Engineer: The target is a C4-type zinc ribbon domain-containing protein from Opitutae, or possibly one domain of it.

Target sequence: MPDPQIQKLLILQDRDVSLQKIEQELARIPQERSSIDGKISSEQANVEAARSNLKSMELQRSELDSEVQAKEATIERFRKQQLEVKKNDEYRALTQQIEQAQSEIGTLEEQEIEVLLEIDSLTETFEADKGEIELRIKDLQRLLGVLADKESNLKASVEAAQSELSAARADIDEDSLGHYDRVRKLVKRAPYIARIESHKCGGCHLRVSNEVSRDAMNAGELHYCDQCARIVYA

Starting nanobody: QVQLQESGGGLVQAGGSLRLSCTTSGFTSSIVSISWFRQAPGEEREFVGRIHVNLGTTRYADSVKGRFTISRDNAKNTFYLQMNSLKTEDTAVYYCAALLRGSVKDYWGQGTQVTVSS

A model of the two together, with the target as the first chain:
């Protein structure tokens, strides 16, 4: 059983490590949120690209329709002119112009049908893909809700862990706290306090000197690993 | 908007005749043209013929010229595909489609089966 001074410092270390773990989890939350947000944005961008492509095809059809309408008006004008002419040559010339415009309309309508068939195909694909994407977005939004709950719980745990850390520090004399805090800064990672087993530091796993191994058996003073500077006890 | 319904399909012997109907409803005054297409199993949809509503002109695929004729009955908002001298190669589901002035949507019927037996 370690002496009471070491027992209090071990409790302090436990509270420190608990807080550090919670803080590390909380620090990862923004990255996890950003990852999910990125996936949602990517899914939304895919839907918008498909919608834009479909709209572009619909505009192309509308432009072809406008050309057909203009040529229909031209044919009607020529048919009215045919009613006014007296000579067979003039009548036949208008007939040829009407036939040419009718042929041009046919070509435009063939192009309209081709675009229409592609719109039909793209619409079918778009509606199927959109449905699947919307389900994936809904699930990603649910995960954002779960992540928000996790963040709230972690923030509450930080407050509780900070309070427990303060209580553990308050139970320790100022001199011992000063030593612990210096070791905590030097070592950078837990454990800051380690047991010596078989002449080895439980923190760095290197052999301590015979002097340190002997002195760590004495109560009333803090002893340190001569390799890593951790607080050691027997 | 516009709704299209094909009818008149069925089983017929080679050399026989069949008349398909495409009944239109809705904003039929905006129909620019009515086209007929067909699709045999495992094949792509093939153009058959078209009528320009206001001008009355018709066009046909080379495979059906002289055998098929498109006509209309304005009183019934119905377009017909008269198919004569049918061949086994004419076996397909036949569709009508409408091109509408100012519409961004395609309008197709659900199709009618034509089967030509030898």
């Amino acid at each position: 059983m370690p002496d009471p001074q070491i027992q209090k410092l071990l409790i302090l270390q436990d509270r420190d490590v608990s807080l550090q773990k919670i803080e590390q989890e909380l620090a990862r939350i923004p990255q996890e949120r950003s990852s999910i947000d990125g996936k949602i944005s990517s899914e939304q961008a895919n839907v918008e690209a498909a919608r834009s492509n479909l709209k572009s095809m619909e505009l192309q059809r509308s432009e072809l329709d406008s050309e057909v309408q203009a040529k229909e008006a031209t044919i009607e004008r020529f048919r009215k002119q045919q009613l006014e002419v007296k000579k067979n040559d003039e009548y036949r010339a208008l007939t040829q112009q009407i036939e040419q415009a009718q042929s041009e309309i046919g070509t435009l309508e063939e192009q309209e049908i081709e675009v229409l068939l592609e719109i039909d195909s793209l619409t079918e694909t778009f509606e199927a893909d959109k449905g699947e994407i919307e389900l994936r977005i809904k699930d990603l939004q649910r995960l954002l809700g779960v992540l928000a709950d996790k963040e709230s719980n972690l923030k509450a745990s930080v407050e509780a862990a900070q309070s427990e850390l303060s209580a553990a520090r308050a139970d320790i004399d100022e001199d011992s706290l000063g030593h612990y805090d210096r070791v905590r800064k030097l070592v950078k990672r837990a454990p800051y306090i380690a047991r010596i087993e078989s002449h080895k530091c439980g923190g760095c796993h290197l052999r301590v000197s015979n002097e340190v191994s002997r002195d760590a058996m004495n109560a009333g003073e803090l002893h340190y690993c001569d390799q890593c500077a951790r607080i050691v006890y027997a | 908007q516009v709704q299209l319904q094909e009818s008149g399909g069925g089983l017929v012997q080679a050399g026989g005749s069949l008349r398909l109907s495409c009944t239109t409803s809705g904003f039929t005054s905006s129909i620019v043209s009515i086209s007929w297409f067909r699709q045999a199993p495992g094949e792509e949809r093939e153009f058959v013929g078209r009528i320009h509503v206001n001008l009355g002109t018709t066009r046909y695929a080379d495979s059906v010229k002289g055998r098929f004729t498109i006509s209309r009955d304005n009183a019934k908002n119905t377009f017909y595909l008269q198919m004569n001298s049918l061949k086994t190669e004419d076996t397909a589901v036949y569709y009508c489609a409408a091109l509408l002035r100012g519409s961004v949507k395609d309008y197709w019927g659900q199709g009618t089966q034509v089967t030509v037996s030898s």

Where does the nanobody sit?

Analyst: On a helical surface running from target Glu58 to Asp120, rich in acidic side chains with some hydrophobic ones among them. All structures and changes in binding here come from computation, not measurement. Numbering is sequential along each chain and follows no antibody scheme.

Engineer: The first step is p.Val104Asn in CDR3, where the valine rests against target Glu58. How does it fare?

Analyst: It comes out far ahead in the prediction and becomes the baseline, the design we build on and compare against. Asparagine also rests against Glu58, so that contact doesn't explain the gain. A polar side chain may simply suit these charged surroundings better.

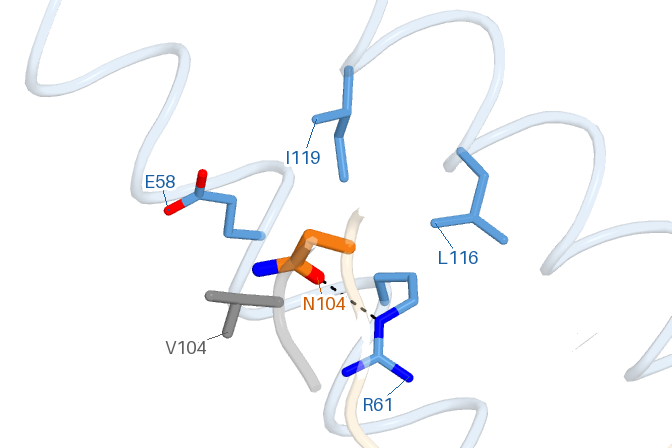
The p.Val104Asn substitution, old side chain gray and new one orange, with target Glu58, Arg61, Leu116 and Ile119 in blue. Throughout, dashed lines are the polar contacts of just the one model drawn; only those that persist from model to model count as bonds in the text.

Engineer: Binder Arg101, in CDR3, forms salt bridges with target Asp65 and Glu72 and lies against Gln69. What about p.Arg101Phe?

Analyst: That scores far below the baseline, so arginine stays. No reliable pose emerges for the variant. The likely cause is that an uncharged ring cannot pair with those carboxylates.

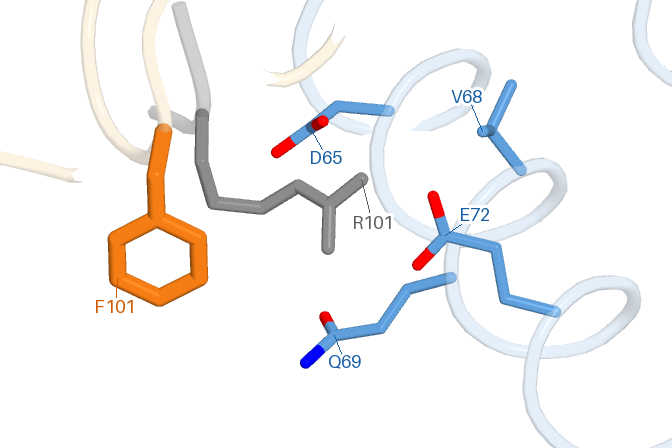
The p.Arg101Phe variant overlaid on the baseline pose, with target Asp65, Val68, Gln69 and Glu72.

Engineer: Next door, binder Leu100 only grazes target Arg61. What does p.Leu100Trp do?

Analyst: It falls far behind in the prediction and is dropped. The tryptophan variant has a backbone hydrogen bond to Arg61, so the contacts don't account for the loss. Perhaps the loop accommodates the bulky ring poorly.

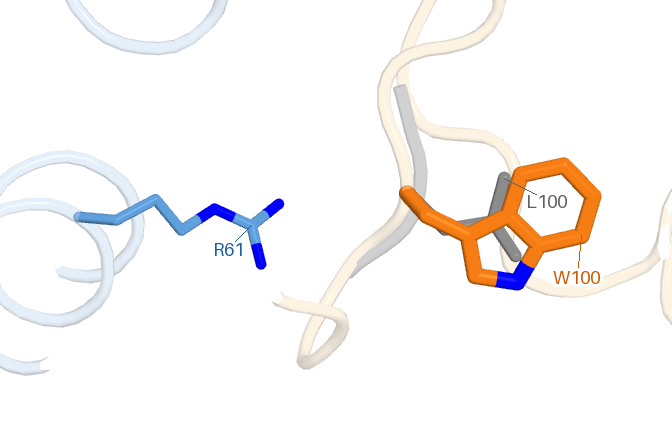
The p.Leu100Trp substitution beside target Arg61.

Engineer: In CDR2, Arg50 leans on target Glu109. How does p.Arg50Lys compare?

Analyst: Far below the baseline, so we keep arginine. The variant cannot be placed with confidence. Lysine preserves the positive charge, which suggests that arginine's reach or its flat guanidinium group matters here.

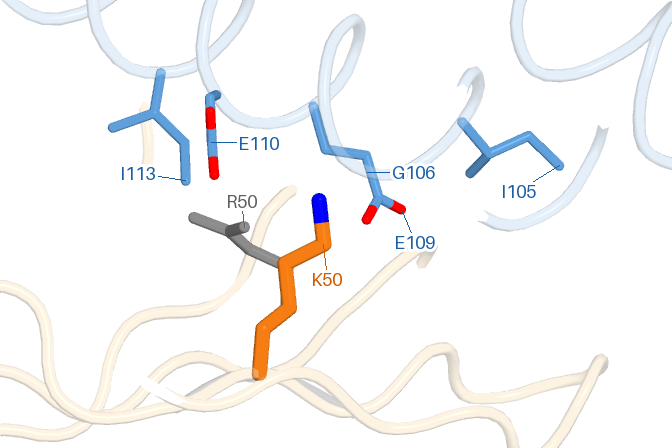
The p.Arg50Lys variant overlaid on the baseline pose, near target Glu109, Glu110 and Ile113.

Engineer: Back to binder Arg101 and its salt bridges to target Asp65 and Glu72. What happens with p.Arg101Tyr?

Analyst: It comes out far behind, leaving the baseline as it is. Again there is no trustworthy pose. Tyrosine's hydroxyl can form hydrogen bonds, but neither aromatic residue seems able to replace a positive charge between two acids.

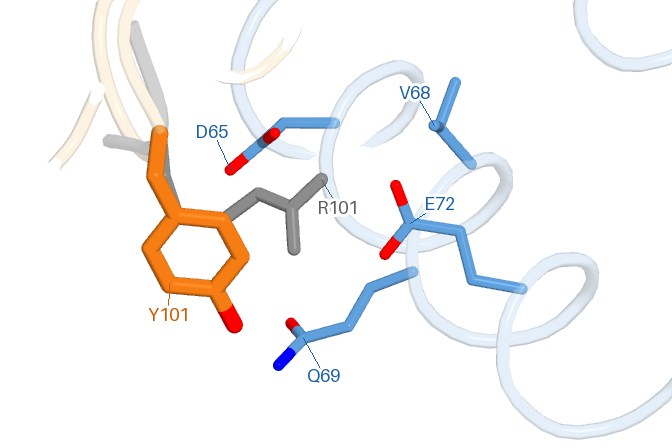
The p.Arg101Tyr variant overlaid on the baseline pose, with target Asp65, Val68, Gln69 and Glu72.

Engineer: And p.Asn54Ser? That CDR2 asparagine has no consistent contact with the target.

Analyst: This one scores above the baseline and is carried forward. Serine just brushes target Glu72, too little to explain the gain. A smaller side chain may fit the edge of the interface more easily.

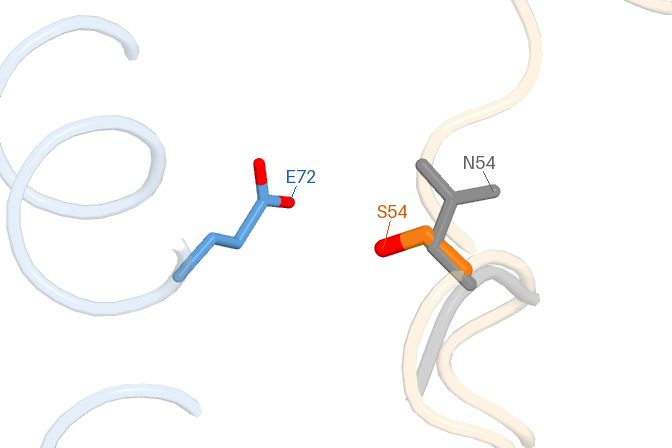
The p.Asn54Ser substitution beside target Glu72.

Engineer: Binder Asp106, in CDR3, sits near target Asp120. What comes of p.Asp106Leu?

Analyst: The prediction puts it ahead, making it the new baseline. Leucine nestles against target Ile113, Leu116 and Leu117. It probably helps by covering that hydrophobic patch and removing repulsion between two acids, though this step can't separate those effects. Elsewhere, binder Arg59 gains a hydrogen bond to the backbone of target Gly106, while binder Phe37 loses touch with target Ile113 and binder Thr57 loses a hydrogen bond to target Gln102.

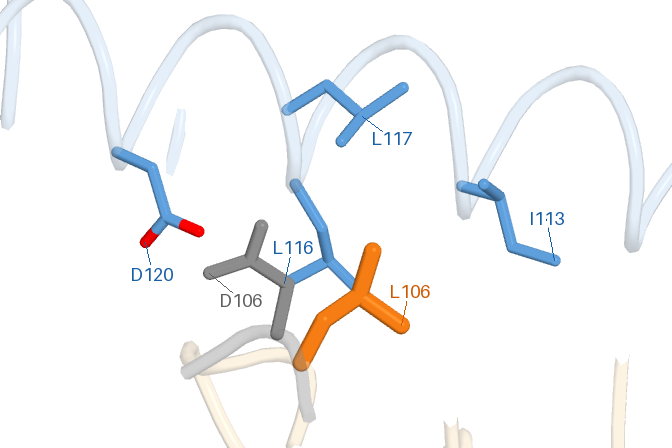
The p.Asp106Leu substitution with target Ile113, Leu116, Leu117 and Asp120.

Engineer: In CDR1, Ser33 makes glancing contact with target Glu109. How about p.Ser33Arg?

Analyst: It scores far below the baseline, and serine stays. With no dependable pose, the reason is uncertain. Despite the acids nearby, there may be no room for so long a side chain.

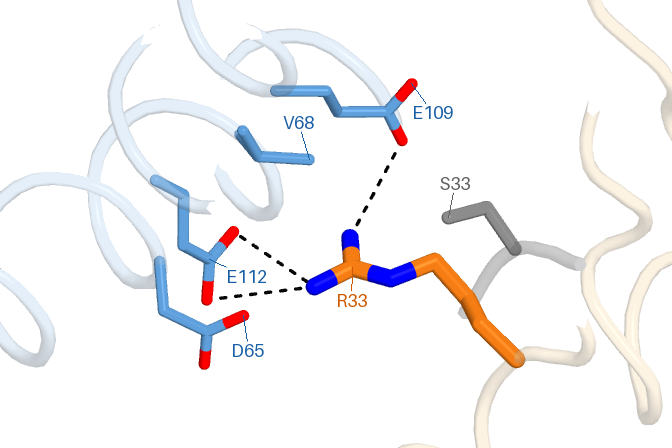
The p.Ser33Arg variant overlaid on the baseline pose, with target Asp65, Val68, Glu109 and Glu112.

Engineer: Binder Ser103, in CDR3, has a backbone hydrogen bond to target Arg61. What does p.Ser103Arg give?

Analyst: It comes out about level and isn't adopted. Arginine keeps the same bond, and a contact made through the backbone plausibly depends little on the side chain.

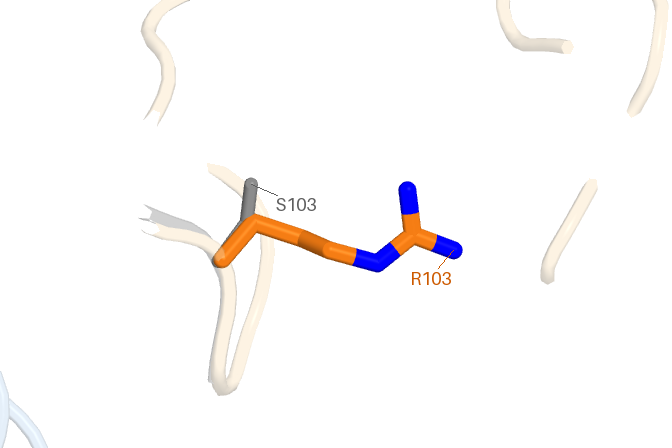
A close-up of the p.Ser103Arg substitution.

Engineer: CDR2's Arg59 forms a salt bridge with target Glu110, hydrogen-bonds to the backbone of target Ser103 and Gly106, and lies against that glycine. What about p.Arg59Ser?

Analyst: The prediction is essentially unchanged, so the baseline keeps arginine. Serine makes no lasting target contact, but binder Arg50 gains a salt bridge to target Glu109. That may compensate, or Arg59 may contribute less than its contacts suggest.

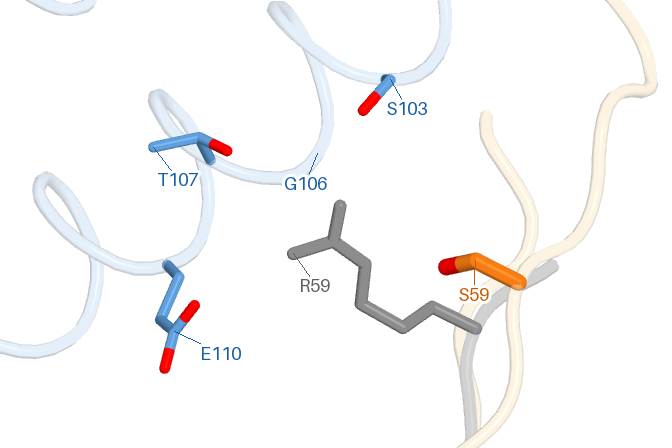
The p.Arg59Ser substitution with target Ser103, Gly106, Thr107 and Glu110.

Engineer: Also in CDR2, Leu55 sits against target Ile75. Where does p.Leu55Met land?

Analyst: Roughly even with the baseline, so leucine remains. Methionine touches target Glu72 as well as Ile75, but either hydrophobic side chain appears to serve.

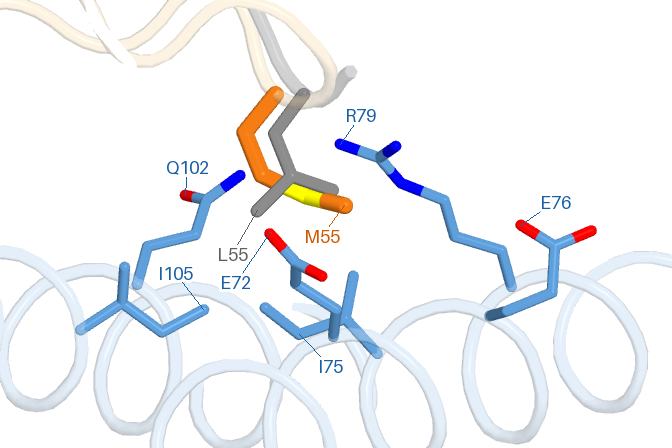
The p.Leu55Met substitution near target Glu72, Ile75, Glu76 and Arg79.

Engineer: In CDR3, Leu99 lies along target Glu109 and Glu112. How does p.Leu99Pro do?

Analyst: It scores about the same and isn't carried forward. Proline contacts target Ile113 instead, possibly trading one modest contact for another of similar worth.

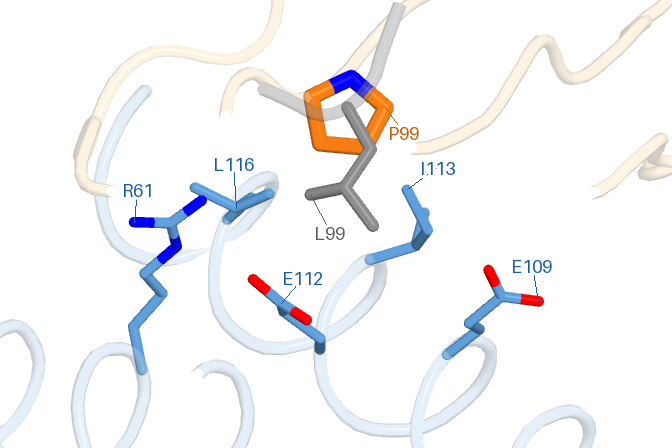
The p.Leu99Pro substitution near target Glu109, Glu112 and Ile113.

Engineer: In the current baseline, binder Asn104 touches target Glu58 and hydrogen-bonds to target Arg61. What follows from p.Asn104Ser?

Analyst: A near tie in the prediction, so asparagine stays. Serine hydrogen-bonds to Glu58 instead. That fits the idea that this position prefers a small polar residue to valine, without needing one particular bond.

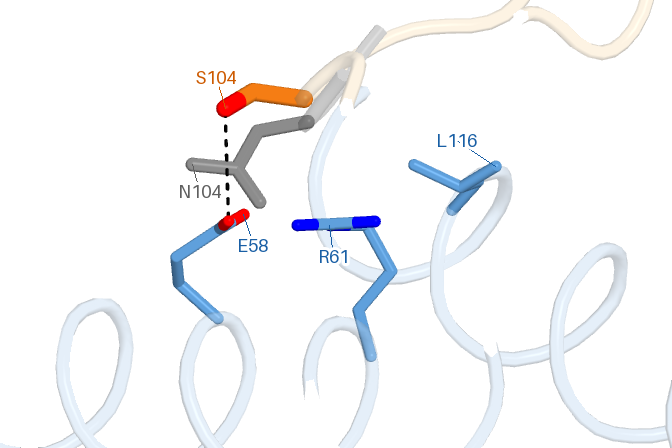
The p.Asn104Ser substitution with target Glu58, Arg61 and Leu116.

Engineer: And p.Arg59Lys, at the arginine that pairs with target Glu110 and bonds to the target's backbone?

Analyst: It scores on a par with the baseline, which stands. Lysine retains only the salt bridge. Since serine does about as well without it, neither the charge nor the backbone bonds look essential.

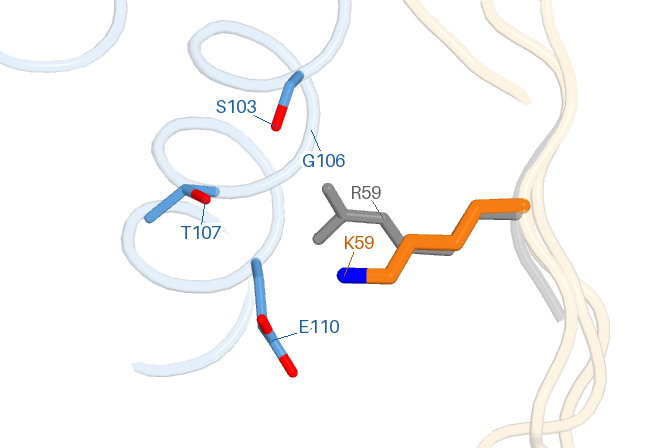
The p.Arg59Lys substitution with target Ser103, Gly106, Thr107 and Glu110.

Engineer: Which design ranks best overall?

Analyst: The one carrying p.Asn54Ser/p.Val104Asn/p.Asp106Leu. It comes out far ahead of the starting nanobody in the prediction, with moderate confidence in its modelled interface.

Its sequence: QVQLQESGGGLVQAGGSLRLSCTTSGFTSSIVSISWFRQAPGEEREFVGRIHVSLGTTRYADSVKGRFTISRDNAKNTFYLQMNSLKTEDTAVYYCAALLRGSNKLYWGQGTQVTVSS

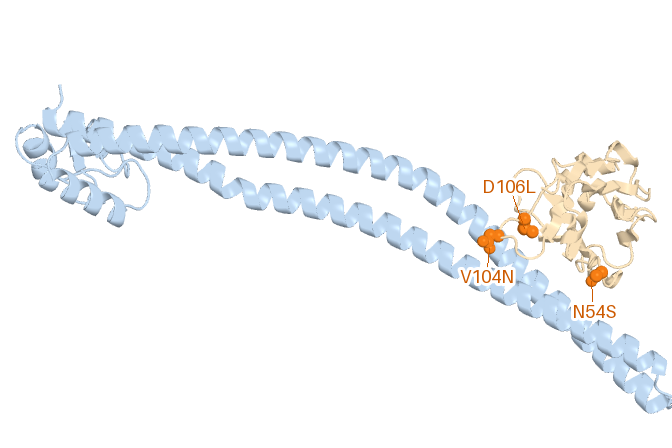
The whole final complex, target pale blue and binder pale orange, with binder Ser54, Asn104 and Leu106 as orange spheres.

Engineer: So what does this target want from a binder?

Analyst: The predictions favor arginine at binder position 101, pairing with target Asp65 and Glu72, and at binder position 50, against target Glu109 and Ile113. They also favor a small polar residue at 104 beside target Glu58 and Arg61, leucine over aspartate at 106 on the target's hydrophobic patch, and serine over asparagine at 54.

Binder His52 hydrogen-bonds to target Glu72 and Glu109, and binder Trp108 covers target Leu117, though no step tests either. Binder positions 55, 59, 99 and 103 tolerate the alternatives tried.

The predictions argue against aromatic residues at binder position 101, lysine at 50, tryptophan at 100 and arginine at 33. Even on this acidic surface, positive charge appears to help only where its position and shape fit.